Biochemist: This site on a DUF1801 domain-containing protein from an Actinomycetes bacterium mixes aromatic and polar side chains across strands and loops. How does a 93-residue minibinder cover the greasy parts without stranding polar groups away from water?

The target sequence is: MTKAEVTAHLKKFDQPQRAALEEVRKTISAALPGCKEVIKYGIPTFMLNGEAVIGLDGFSKHNSVFPYSGSFNSRMKDELATYAKTKGSIHFDRDKPMPKGLLRKIVKERLRQMQEV

The starting binder is: SKVARKLAGLMEAPFEVKGPSEEVAEVGERLEKGEVPKALRFVFRSEEDGKTKTKELVLTEEELESLSMAQLFRKVLEAQESIPATSVEVTIQ

Structural biologist: It begins mainly with helix 4, helped by helix 1. All the structures and binding changes here are computed, and none is confirmed by measurement. Each mutant is compared with its parent, the best design so far.

Biochemist: What about K to F at position 18, in binder helix 1, with E to S at position 62, in helix 3? Neither old residue has steady target contact.

Structural biologist: The pair is predicted to bind better and becomes the parent. F18 grazes target K87, S62 makes no lasting contact, and binder P14 leaves target Y68. A ring may suit lysine's hydrocarbon stem, but neither mutation can be credited alone.

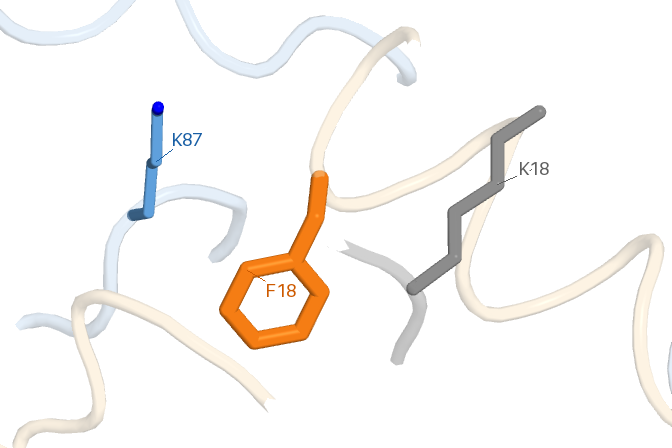
K to F at position 18 near target K87, with the old binder laid onto the new pose, the old side chain gray, the new orange and target residues blue. Dashes in these pictures mark polar contacts in a single prediction; the text goes by what most predictions agree on, which may be fewer bonds.

Biochemist: And P to N at position 84? That loop proline brushes target K85 and T86.

Structural biologist: This is computed to be strongly unfavorable, so the proline stays. The mutant has no reliable placement on the target. Proline's ring restricts the backbone, and may shape the loop after helix 4.

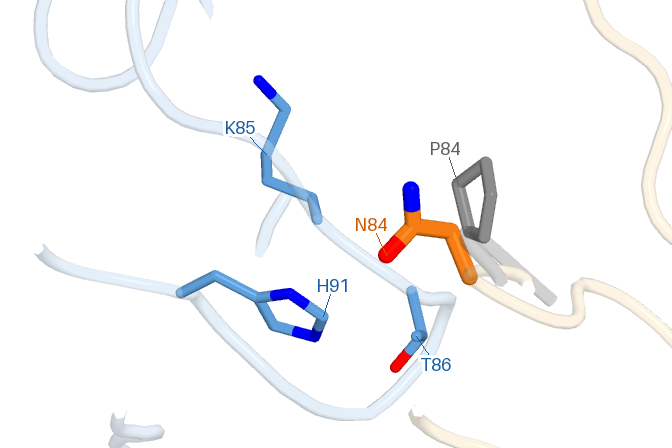
P to N at position 84, with target K85, T86 and H91.

Biochemist: Binder Q80, in helix 4, lightly contacts target T86. What does Q to M at position 80 do?

Structural biologist: Predicted affinity increases, and M80 is carried forward. It skims target F66 as well as T86, while binder L77 gains contact with target I43. A nonpolar side chain probably suits the edge of this hydrophobic patch better than an amide.

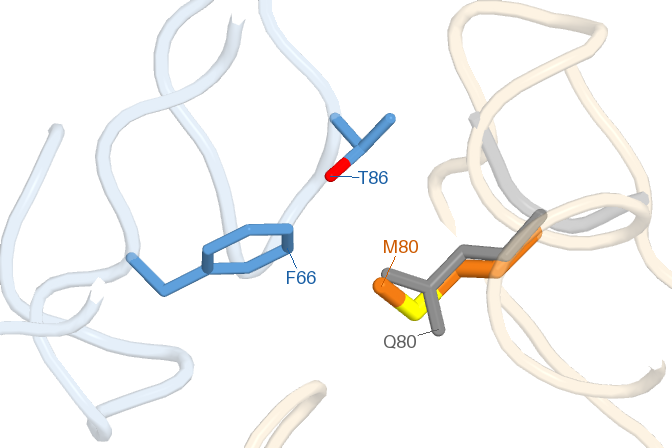
Q to M at position 80, with target F66 and T86.

Biochemist: In the same helix, V76 has no steady partner on the target. What about V to I at position 76?

Structural biologist: The modelled interface deteriorates, and valine is retained. I76 has no target partner either, but binder E12 and E16 lose their contacts with target Y41, including E16's hydrogen bond. The extra bulk may nudge helix 1 out of place.

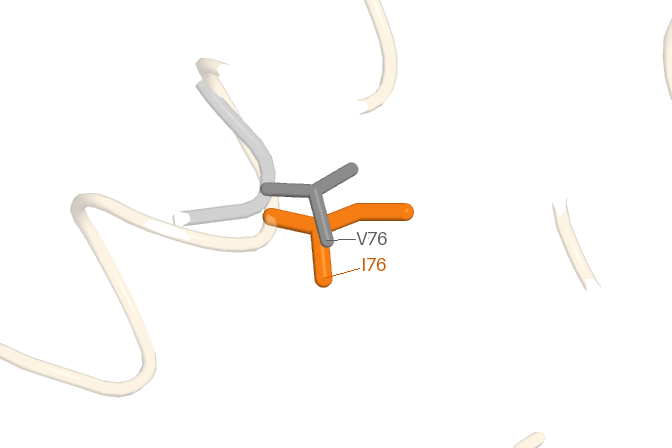
V to I at position 76, with no target residue close enough to draw.

Biochemist: How does V to M at position 88 fare? That valine is in binder strand 3, without lasting target contact.

Structural biologist: The mutant is predicted to bind more tightly and takes over as parent. M88 also stays off the target, so the contacts don't explain the gain.

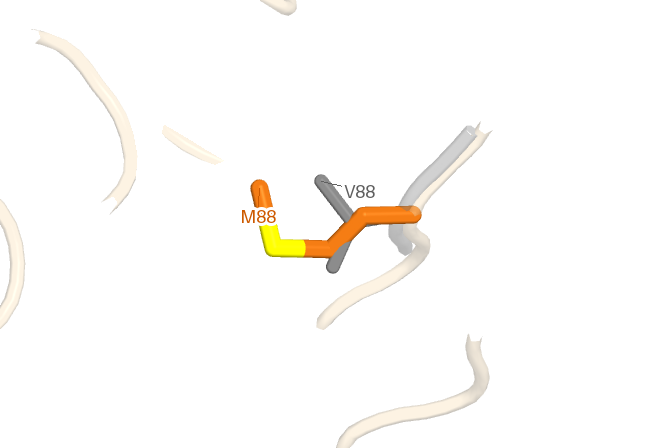
V to M at position 88, with no target residue near enough to show.

Biochemist: On this parent, binder P84 still grazes target K85 and T86. What happens with P to N at position 84?

Structural biologist: It is predicted to bind far worse and is dropped. Again no dependable pose emerges, which suggests that M80 and M88 cannot compensate for losing the proline.

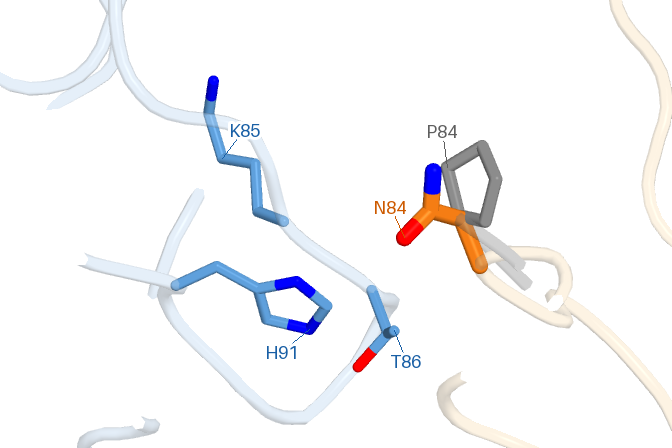
P to N at position 84, beside target K85, T86 and H91.

Biochemist: Binder E81, in helix 4, lies against target F59, F66 and H91 and hydrogen-bonds to H62, S64, S89 and H91. What about E to D at position 81?

Structural biologist: Predicted affinity decreases sharply, so glutamate stays. D81 keeps those hydrogen bonds and rests against the histidines, but loses both phenylalanines. Binder M80 settles against target T86, while binder V17 leaves target F66 and binder L77 leaves target I43. Aspartate is one methylene shorter, so satisfying the same polar partners probably costs it the surrounding hydrophobic fit.

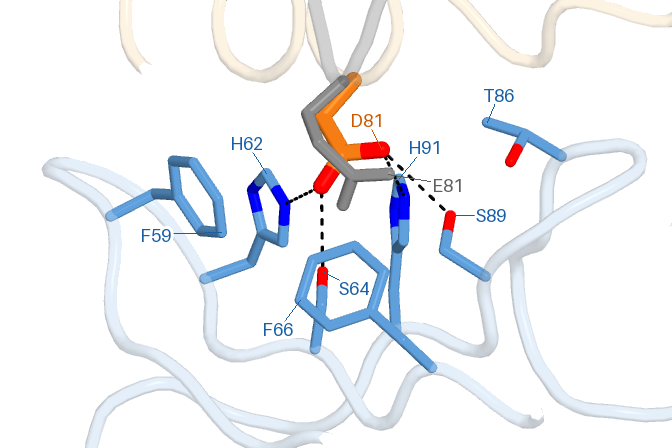
E to D at position 81, with target F59, H62, S64, F66, T86, S89 and H91.

Biochemist: Take E to K at position 78, in helix 4, with T to K at position 86, in strand 3. Binder E78 rests on target F59, and binder T86 brushes target K87.

Structural biologist: Predicted binding is about the same, and the parent stands. Each lysine keeps its predecessor's contact. Position 78 may meet the ring through its hydrocarbon stem, which either residue supplies, although offsetting effects are possible.

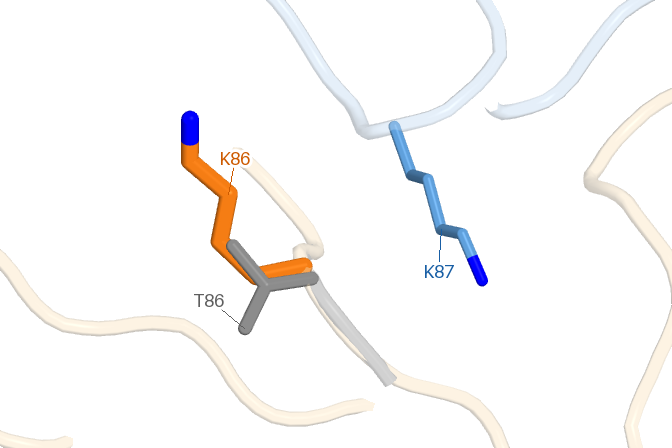
T to K at position 86 of the binder, with target K87.

Biochemist: What of F to K at position 18 with P to M at position 84? Binder F18 now sits against target K87, and the proline skims target K85 and T86.

Structural biologist: The combination is computed to be very unfavorable and is discarded. Its pose is too uncertain to assign contacts. Losing the proline could be enough, judging from the asparagine mutants, but the lysine may contribute.

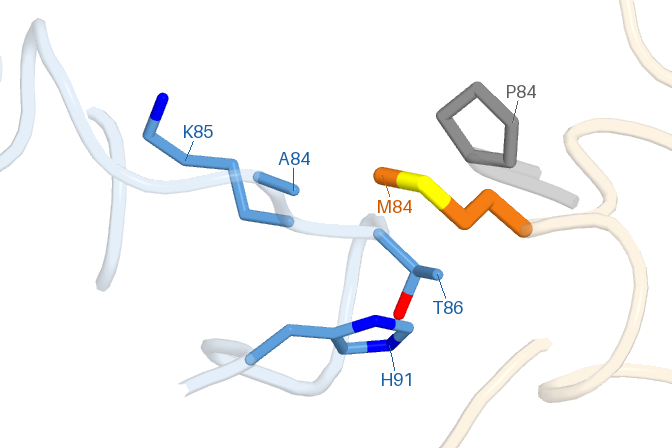
P to M at position 84, with target A84, K85, T86 and H91.

Biochemist: Binder G19, in the loop after helix 1, just reaches target G70. What does G to N at position 19 give?

Structural biologist: That mutant is predicted to bind much more weakly, and glycine remains. N19 has no steady target contact, and binder V17 loses target F66 and Y68. Glycine may permit a backbone turn that seats the end of the helix.

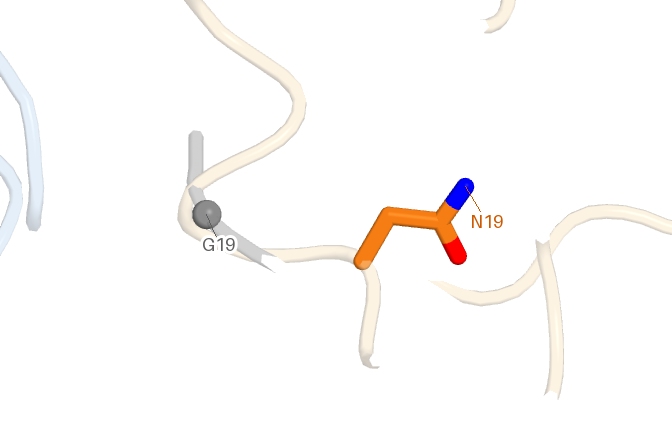
G to N at position 19, with the old binder laid onto the new pose and no target residue close enough to draw.

Biochemist: Consider E to R at position 16, in helix 1, with I to Y at position 83, in helix 4. Binder E16 forms a salt bridge with target K40 and both hydrogen-bonds to and leans on Y41. Binder I83 grazes target T86.

Structural biologist: The modelled interface deteriorates greatly, and neither is kept. R16 retains target Y41, adds Y68 and makes a backbone hydrogen bond with G70, but loses the salt bridge and approaches the like charge of target R110. Y83 still grazes target T86. Binder V17 shifts from target F66 and Y68 to K87 and G88, and binder L77 loses target I43. Repulsion and disturbed packing are both plausible, and the mutations' effects cannot be separated.

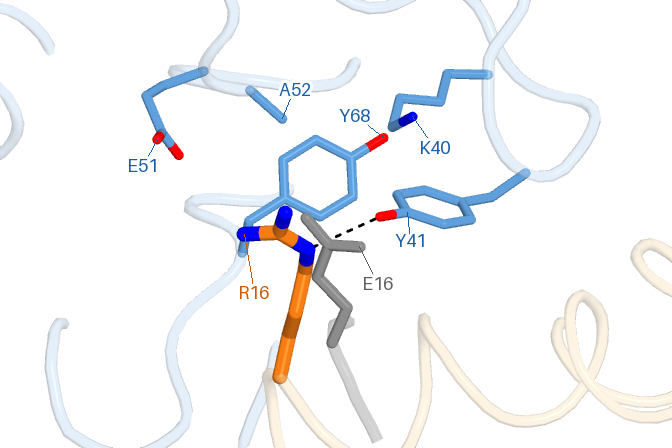
E to R at position 16, with target K40, Y41, E51, A52 and Y68.

Biochemist: In the parent, binder M80 lightly touches target T86. What about M to F at position 80?

Structural biologist: Predicted affinity is essentially unchanged, so methionine stays. F80 presses more fully against target T86, and binder E81 gains a hydrogen bond to that threonine, but binder F18 loses target K87. These changes may cancel, with either nonpolar residue serving here.

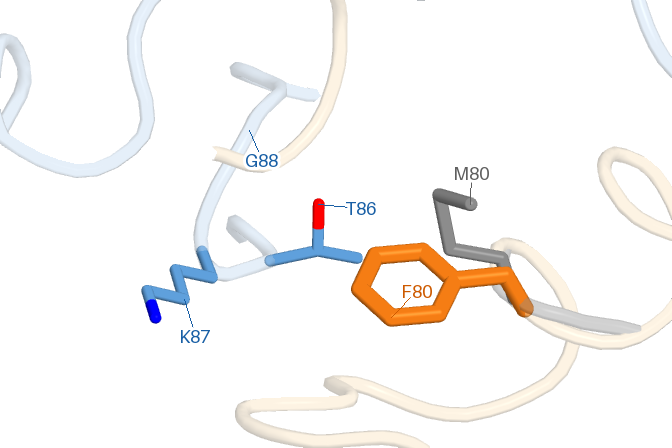
M to F at position 80, with target T86, K87 and G88.

Biochemist: And E to T at position 12, in helix 1, with P to A at position 84? The glutamate brushes target Y41, and the proline target K85 and T86.

Structural biologist: Together they are predicted to bind much worse and are set aside. T12 still brushes target Y41, which binder M69 now contacts too. A84 keeps the proline's light contacts and adds target H91. The contacts don't explain the drop. A looser loop could, though T12 may share the blame.

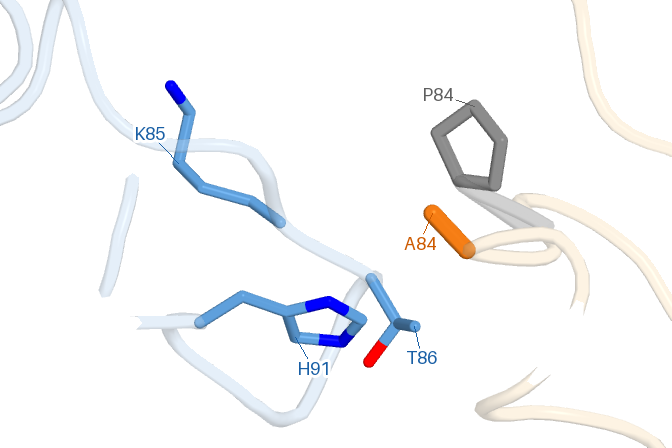
P to A at position 84, with target K85, T86 and H91.

Biochemist: Binder M69, in helix 4, has no steady target contact in the parent. How about M to Q at position 69?

Structural biologist: This is computed to be favorable and becomes the parent. Q69 makes no lasting target contact either, and the salt bridge between binder E16 and target K40 disappears. The gain has no evident source in the contacts, but that bridge appears dispensable.

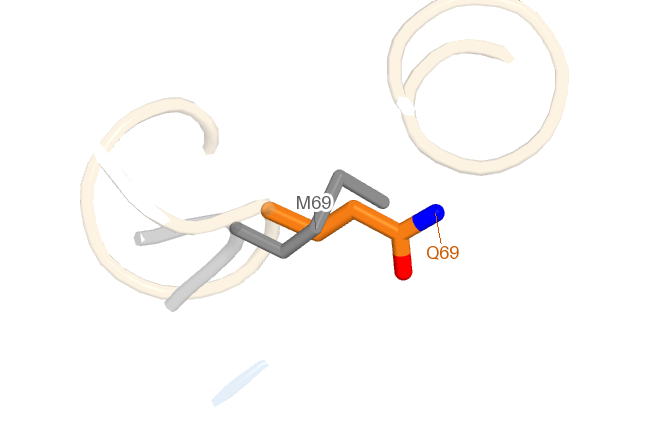
M to Q at position 69, with no target residue within drawing range.

Biochemist: With Q69 present, what does P to N at position 84 do? The proline still skims target K85 and T86.

Structural biologist: Predicted affinity decreases steeply, and the parent is kept. The binder again lacks a trustworthy pose, so the apparent need for proline persists.

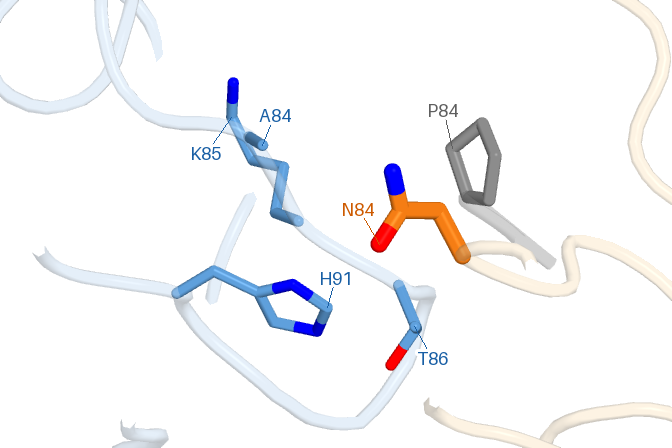
P to N at position 84, with target A84, K85, T86 and H91.

Biochemist: Suppose G to A at position 28 accompanies P to N at position 84. Binder G28, in helix 2, has no steady target contact, while the proline has the same light ones.

Structural biologist: The pair is predicted to bind far more weakly and is not adopted. Its placement is uncertain. Alanine often stabilizes helices, but offers no rescue here, and since N84 alone behaves similarly, we learn little about position 28.

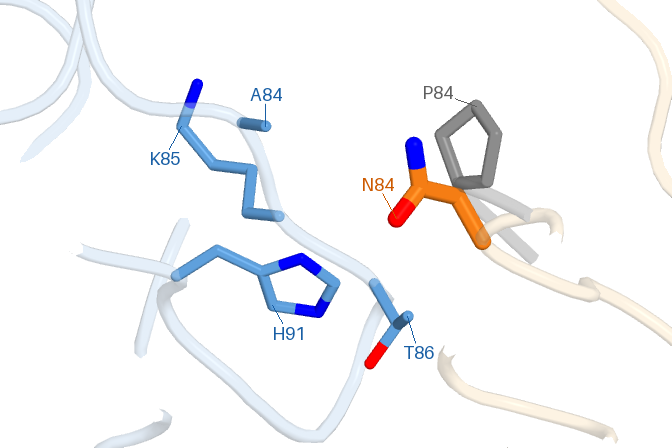
P to N at position 84 in the double mutant, with target A84, K85, T86 and H91.

Biochemist: Binder A85, in the same loop as the proline, rests against target T86 and forms a backbone-to-backbone hydrogen bond with target K87. What about A to G at position 85?

Structural biologist: The modelled interface deteriorates markedly, so alanine stays. G85 keeps the hydrogen bond but loses target T86. Binder V17 also leaves target F66, while binder E16 picks up target Y68. Removing the methyl group probably both sacrifices packing and loosens the loop.

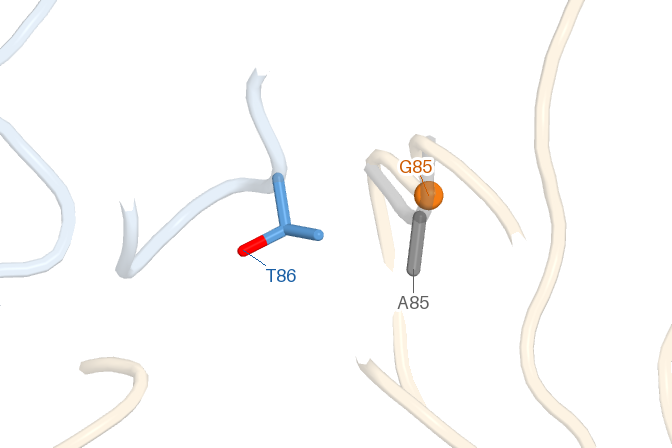
A to G at position 85, with target T86.

Biochemist: What about P to V at position 14, in helix 1, with E to K at position 48, in strand 1? Neither binder residue steadily contacts the target in this parent.

Structural biologist: The modelled interface improves, and both are carried forward. Neither new residue has a steady target partner, and binder A85 loses its packing against target T86, so the contacts offer no explanation. Valine might regularize the helix by restoring a backbone NH, but its effect is not isolated.

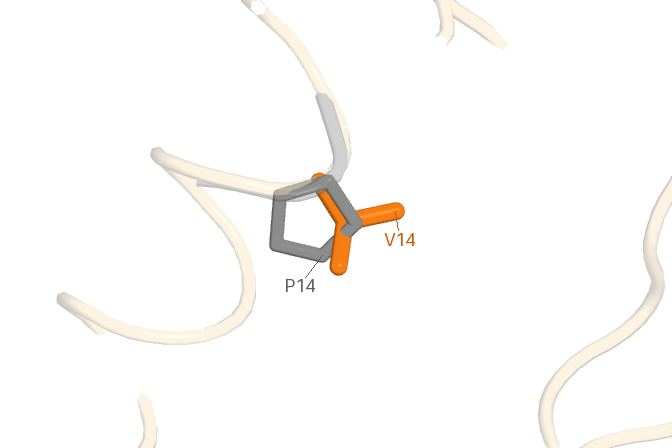
P to V at position 14, with no target residue close enough to show.

Biochemist: Which design is best overall?

Structural biologist: That one, carrying V14, F18, K48, S62, Q69, M80 and M88. It is predicted to bind far better than the starting binder, with a confidently modelled interface.

Its sequence is: SKVARKLAGLMEAVFEVFGPSEEVAEVGERLEKGEVPKALRFVFRSEKDGKTKTKELVLTESELESLSQAQLFRKVLEAMESIPATSMEVTIQ

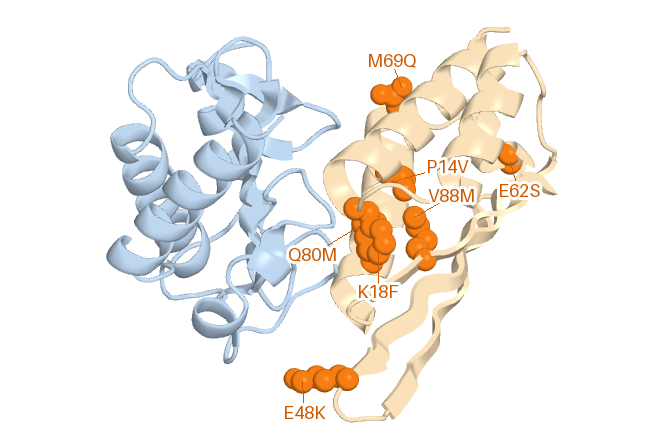
The whole final complex, with the target pale blue, the binder pale orange and side chains that differ from the start as orange spheres.

Biochemist: So what does this target want from a binder?

Structural biologist: The predictions favor glutamate at binder position 81, long enough to lie against target F59 and F66 while hydrogen-bonding to H62, S64, S89 and H91. Hydrophobic residues surround it: binder L77 meets target I43, F59 and F66, and binder F73 meets target Y41 and I43. Binder R74 pairs with target D57 and hydrogen-bonds to the backbone of G58, though positions 73, 74 and 77 are never varied. Binder position 78, against target F59, appears to accept either charge, and position 80 favors methionine or phenylalanine over glutamine.

From helix 1, binder A13 and E16 meet target Y41, binder V17 covers target F66 and Y68, and binder F18 lies along target K87. In the binder's loops, the predictions favor G19, P84 and A85, whose backbone bonds to target K87. They argue against shortening E81, enlarging V76 to isoleucine, replacing those loop residues, or combining R16 with Y83.